# Side-chain edits in a minibinder against a zinc ribbon-containing protein

The site on this target, a zinc ribbon-containing protein from Gammaproteobacteria, poses a mixed chemical problem. A strand offers backbone hydrogen bonds, an adjoining proline-rich loop offers nonpolar surface, and lysines place positive charge around both. An 80-residue minibinder has to accommodate all three. Every structure and binding outcome described here is a computational prediction rather than a measurement.

Target sequence: MSDHDKQEGPAYDRFADKAKEFFAKSSEQSLSSLEKAIESAKEHLIKAGELSQQQAEHFKVFLRRDLEQAAKNVHHWGEVTSEQVKENLKPAKLQAGFLDLTAHLSHSASDLFNKLAEWADTTACYKTGQVTAPGVLRCRQCDKEMHFKKSGNIPPCPGCKATEFRRVS

Starting binder, which serves as the first lead: MKVEERLVDIGDGLRLKATFFYNFTEEDQDAVVVVIEQRKKGTDEYEEAGPHAFITEEEFEETVRYARERRKEIRRELDQ

Folding the sequences together gives this model.
Amino acid sequence: MSDHDKQEGPAYDRFADKAKEFFAKSSEQSLSSLEKAIESAKEHLIKAGELSQQQAEHFKVFLRRDLEQAAKNVHHWGEVTSEQVKENLKPAKLQAGFLDLTAHLSHSASDLFNKLAEWADTTACYKTGQVTAPGVLRCRQCDKEMHFKKSGNIPPCPGCKATEFRRVS
Amino acid sequence: MKVEERLVDIGDGLRLKATFFYNFTEEDQDAVVVVIEQRKKGTDEYEEAGPHAFITEEEFEETVRYARERRKEIRRELDQ
């Protein structure tokens, strides 16, 4: 297997794209509809041979985590400069995957997006080896921040080599 | 897992500090985390001048190539 085939970032973004596709077909803008859309995306990628059953279950958990954290960080705007918010929520020029799903929810399902922010676990832990969406992770040991312009698997902290992080955007 | 640090001079008192993580997952994935550093005036010490960014090894090589090409363009403009 080539190194390109081992990276989970592109598959994670395809997972988010499929979740958006299924959610956009729903007549409801509810958590139940989002959860069904995520489940359908999981089944689709397993059937397509792109993910194992274990990977797809992990991606489902990580997507819910990442959506809640993205919504939470927008929800705390009084604590974040407008420039930092623009950078964290600004669509990429070739927006796809997780960012496209997040933009869709914030625009077309704002009540659900606000509920995701309310349900976000303030103690959510990001660990080396897990996949994560674009954004910023802060090392829990040394506070160094690591920026992801694209989805990818979380490496150890470049400063202290610790393996646990929290998302700050 | 193996860790390697590389420093690449990109001109004008700036350098890239890249931390390479090899085989950091059970699937033998690799990653690069890069930060731009700026030399403090009158010293050989550098300080971070931007965020740490997760990139691939291929993207790092392209970044270095782009920085070197851009430096050559700027030098030519200044010589005119």

## 1. Design with M1F and H52K

If the binder takes on M1F and H52K, its engagement with the target will likely be severely impaired. In the current lead, M1 rests on target P156, while H52 lies against target K144 and P158 and pairs its backbone with target H147. The variant has no reliable bound model. Repulsion between the new lysine and target K144 is plausible, but the bulkier terminal residue could also contribute. Neither edit is kept.

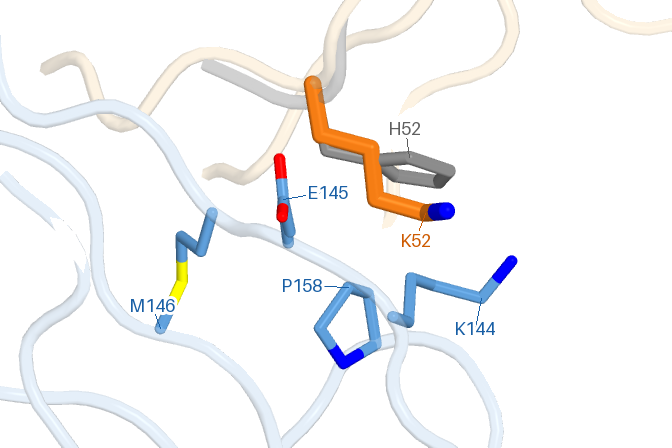
H52K, overlaid on the earlier pose, near target K144, E145, M146 and P158, with the old side chain gray, the new one orange and target residues blue. Each close-up shows one of several predicted models, with close polar atoms joined by dashes; the text follows the consensus of the predictions, so the two can differ.

## 2. Design with F21Y and E58R

The predicted interaction between the target and the F21Y/E58R variant is essentially unaffected. Binder F21, in strand 2, covers target P155, P156, P158 and K161. Tyrosine keeps P155 and P156 and hydrogen-bonds to the latter's backbone, perhaps offsetting the packing lost here and at binder V3 and F24. In the helix, E58 only grazes target H4, and arginine finds no lasting partner. The current lead stands.

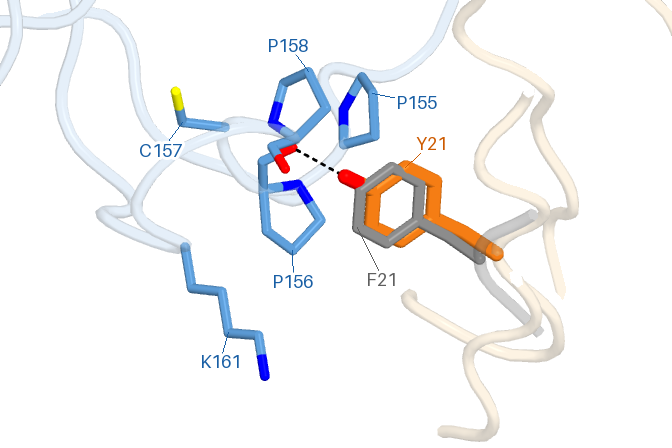
F21Y beside target P155, P156, P158 and K161.

## 3. Design with A31L

In this binder, A31L sharply reduces predicted binding. The methyl group of A31, in strand 3, sits against target P155, and the leucine variant cannot be placed with confidence. This single edit suggests that the space over the proline is too tight for a large, branched side chain. Alanine stays.

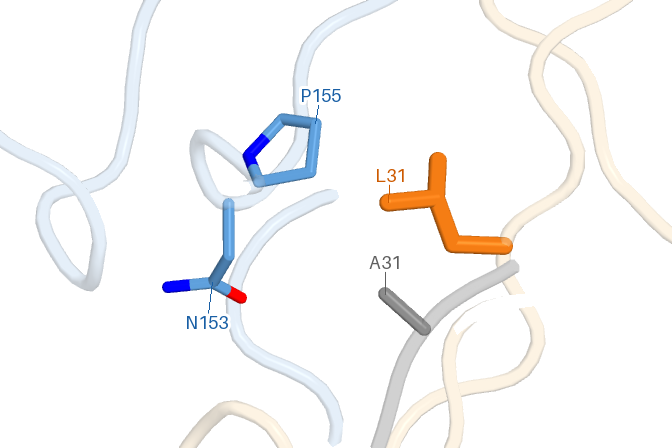
A31L beside target N153 and P155.

## 4. Design with V3Q

The edit examined here is V3Q: predicted binding worsens. V3, in the binder's first strand, leans on target K161, whereas the variant's bound geometry is uncertain. Valine may suit the lysine's hydrocarbon stem or support its own strand better than glutamine does. Design 2 loses this contact without penalty, so the contact alone is an incomplete explanation. Valine is retained.

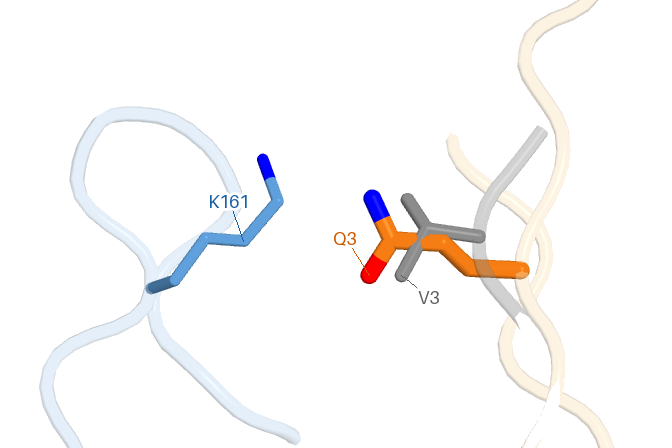
V3Q beside target K161.

## 5. Design with F54S

The F54S variant is expected to gain affinity for the target. Binder F54, in strand 5, forms a backbone hydrogen bond with target H147 and touches target F148, G152 and P155. Serine preserves that bond and exchanges G152 for target M146, while binder H52 gains a hydrogen bond to target K144. The smaller residue may let the strands settle differently in this background. This variant becomes the current lead.

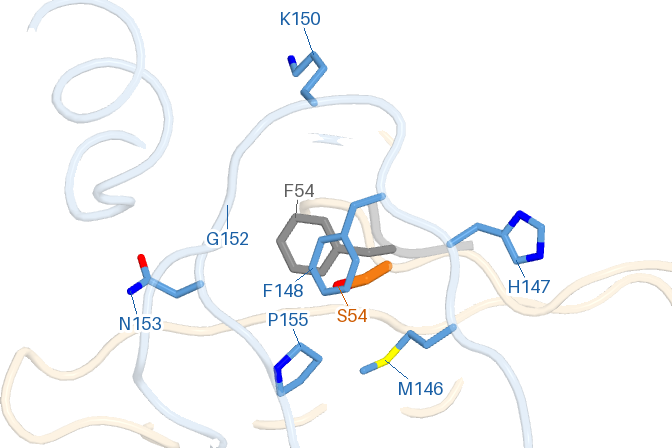
F54S among target M146, H147, F148, G152 and P155.

## 6. Design with T19I and E48D

Computed affinity following T19I and E48D turns out lower. In strand 2, isoleucine turns a glancing contact with target P158 into packing, but binder F21 loses that proline. In strand 4, aspartate keeps the salt bridge to target K144, but binder H52 loses its hydrogen bond to that lysine. Either edit may therefore disturb a neighbour, and both are dropped.

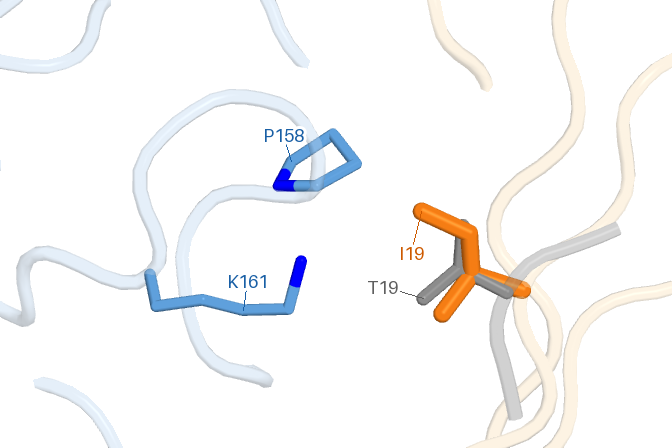
T19I beside target P158 and K161.

## 7. Design with F21L and E48D

With F21L and E48D, the binder will likely engage the target far more weakly. The current lead sets F21 against the target's proline-rich loop and pairs E48 with target K144; the variant yields no dependable complex. The penalty exceeds that of design 6, which shares E48D, hinting that loss of the aromatic ring matters. Neither edit is carried forward.

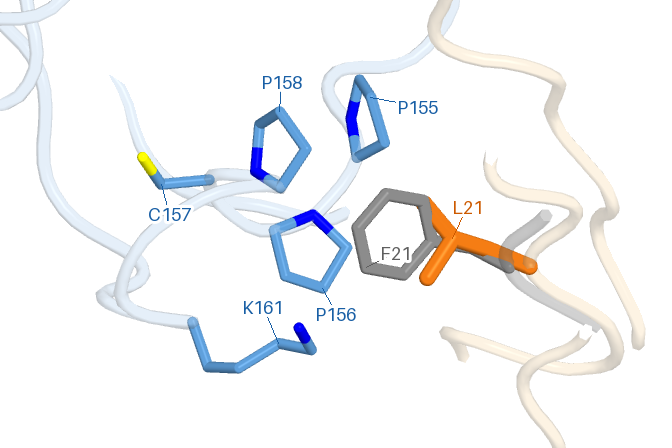
F21L beside target P155, P156, P158 and K161.

## 8. Design with E27V and E58D

The modelled interaction between the target and the E27V/E58D variant suffers greatly. In the current lead, loop residue E27 brushes target K6, and helix residue E58 lies against target H4. No trustworthy placement emerges for the variant, and these modest contacts do not explain so large a loss. Both glutamates remain.

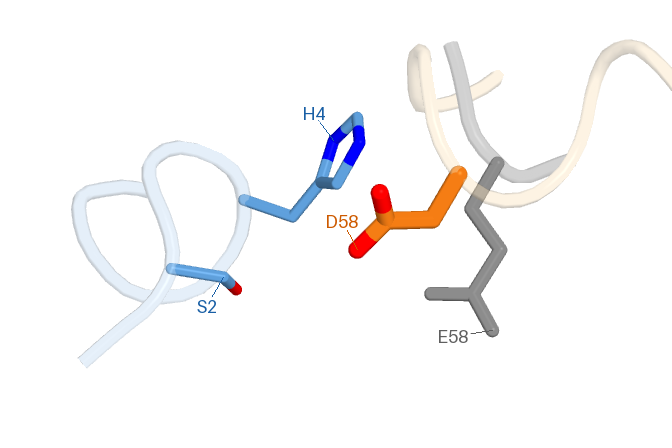
E58D, overlaid on the earlier pose, near target S2 and H4.

## 9. Design with D30N and A53Q

Together, D30N and A53Q strongly boost predicted binding. In strand 3, asparagine removes a negative charge close to target D3, although a backbone hydrogen bond to target Q7 disappears. In strand 5, A53 scarcely reaches target H147, whereas glutamine lies along target K149 and hydrogen-bonds to it. Binder L14 and I36 also meet target Q84, and I36 reaches target N88. Relieved repulsion and the new polar contact are both plausible causes, and both edits enter the current lead.

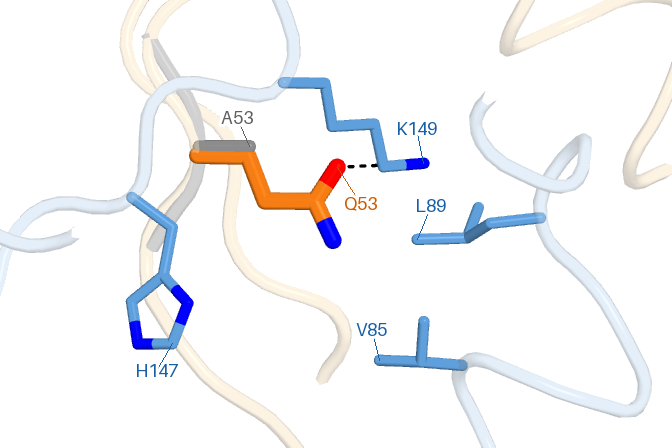
A53Q near target V85, L89, H147 and K149, with the old binder overlaid on the new pose.

## 10. Design with I10S and F21I

The edits considered here are I10S and F21I: predicted binding worsens greatly. Serine gives up the faint contact of I10, in strand 1, with target N88. Of the phenylalanine's partners, I21 keeps only target P156, and binder M1, L14 and F24 also lose contacts. A branched aliphatic group probably covers the prolines less well than a flat ring, though I10S may share responsibility. The current lead is unchanged.

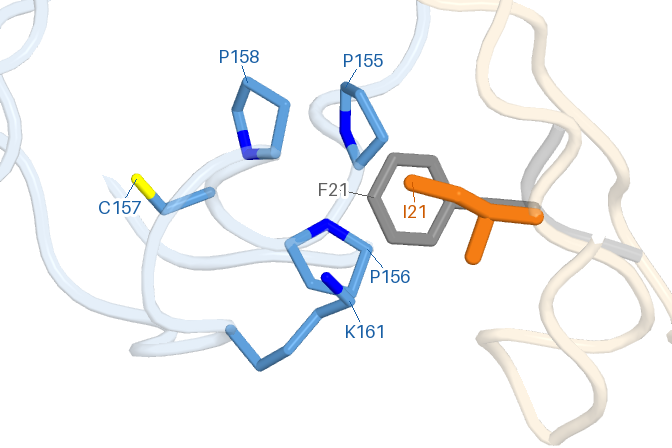
F21I beside target P155, P156, P158 and K161.

## 11. Design with F21D and E57F

The F21D/E57F variant is expected to lose much of its affinity for the target. Its position on the target is unresolved. Removing the helix charge of binder E57 near target D3 might ease repulsion, but aspartate replaces the ring facing target P155, P156 and P158 with a charge that is costly to bury. That cost may dominate, and the pair is set aside.

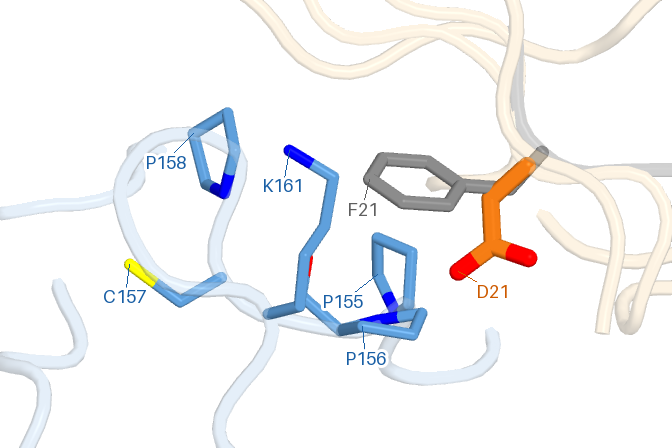
F21D, overlaid on the earlier pose, near target P155, P156, P158 and K161.

## 12. Design with S54Y and R70N

Predicted affinity after S54Y and R70N comes out higher. Tyrosine keeps the backbone bond to target H147 and trades target M146 for G152, much like the original phenylalanine. In the helix, R70 touches target N88 and hydrogen-bonds to the backbone of target E87, while asparagine instead meets target K86.

Contacts rearrange along that target loop: binder I36 shifts to target V85, binder P51 and Q53 engage target N88, and binder L14 leaves target Q84. Since removing a ring at position 54 helps in design 5, this rearrangement may matter more than the ring, but neither edit is isolated. Both join the current lead.

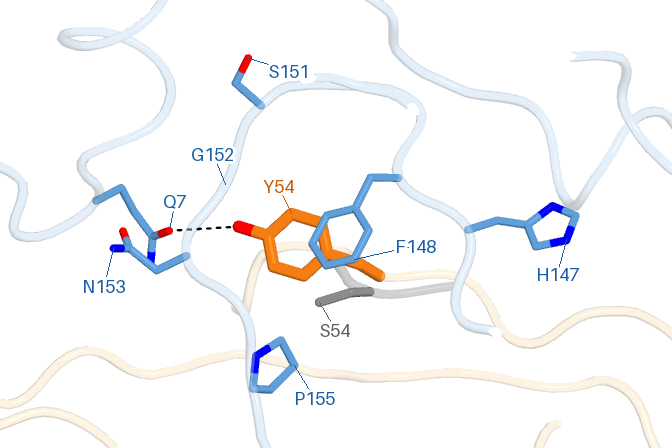
S54Y among target H147, F148, G152 and P155.

## 13. Design with F24S and E27K

If the binder acquires F24S and E27K, its engagement will likely be impaired. Loop residue F24 spans target T128 and N153 through P156, and E27 skims target K6; neither replacement holds a contact. Binder T25 also leaves target G129, and binder Q29 loses its hydrogen bonds to target K6 and N153. Lost nonpolar surface, the charge reversal or both may loosen this loop. The edits are not adopted.

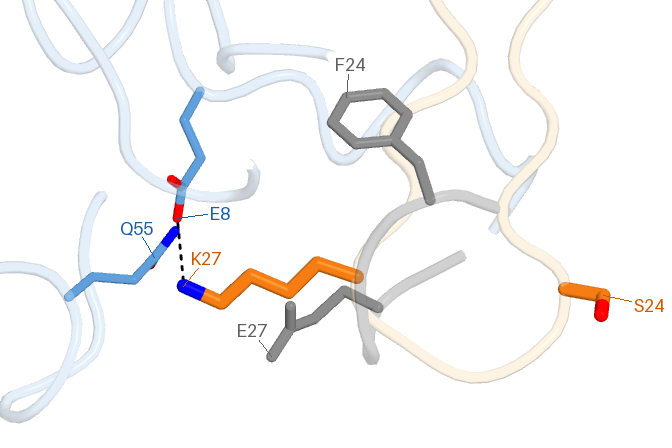
F24S and E27K with target E8 and Q55, the old binder overlaid on the new pose.

## 14. Design with F24P and D28N

The computed interaction between the target and the F24P/D28N variant is little affected. Proline retains only target P156, and N28 lightly touches target D5, whereas the loop's original aspartate has no stable partner. The contact with target G129 and the hydrogen bond to target N153 are again lost, so those losses seem insufficient to explain design 13. A compact nonpolar residue may be enough at position 24. The current lead stays.

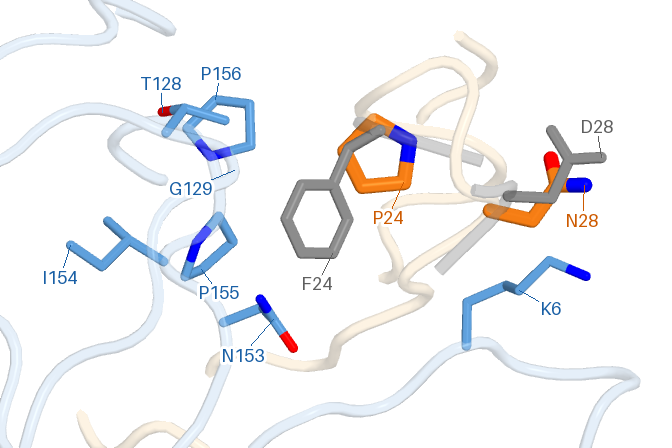
F24P and D28N with target K6, T128, G129 and N153 through P156.

## 15. Design with Y54H and E62T

In this binder, Y54H and E62T do not appreciably alter predicted binding. Histidine loses target G152 but preserves the backbone bond to target H147 and the packing against F148 and P155. In the helix, threonine meets target P91 as glutamate does, while binder Y66 loses its hydrogen bond to the backbone of target K86. The largely conserved contacts probably account for the similar result, and the current lead is kept.

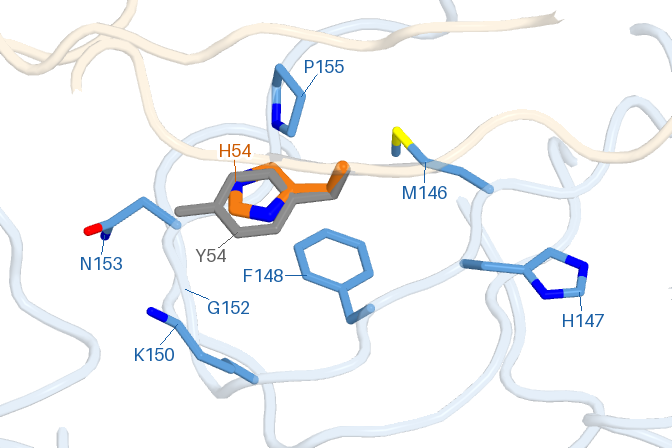
Y54H among target H147, F148, G152 and P155.

## What this target wants from a binder

Design 12 is the best overall, with predicted binding far better than the start. It differs from the starting binder by D30N, A53Q, F54Y and R70N.

Final sequence: MKVEERLVDIGDGLRLKATFFYNFTEEDQNAVVVVIEQRKKGTDEYEEAGPHQYITEEEFEETVRYARENRKEIRRELDQ

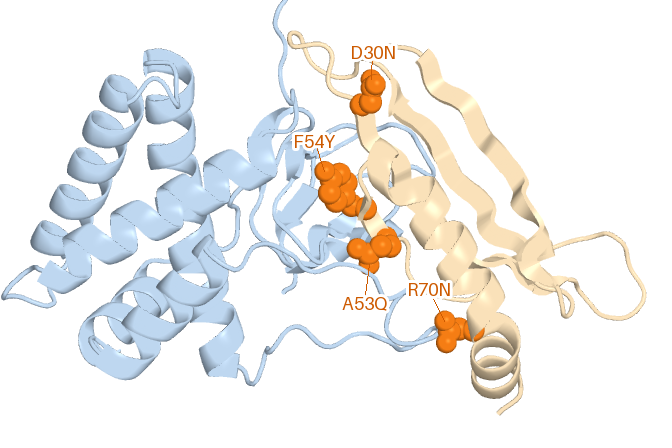
The final complex, with the target pale blue, the binder pale orange and side chains that differ from the start as orange spheres.

Against the target's P155–P158 loop, the predictions favor an aromatic ring at binder position 21 and a small side chain at 31, with valine preferred to glutamine at nearby position 3. Phenylalanine or tyrosine serves at 21, whereas designs with leucine, isoleucine or aspartate fare far worse, though each carries a second edit. Position 24 appears to accept phenylalanine or proline.

Along the target strand, the models favor backbone pairing of binder residues 52 and 54 with target H147, and they allow varied side chains at 54. Binder E48 and E59 form salt bridges to target K144 and K150. Neutral N30 near target D3 and hydrogen-bonding Q53 are favored as a pair. In the confidently modelled final complex, the binder's helix, including Y66, N70 and E77, extends the interface across target Q84–P91.

The predictions argue against bulk at binder position 31 and loss of the ring at 21. More tentatively, because the edits come in pairs, they disfavor lysine at 52, serine at 24 and a shortened acid at 48.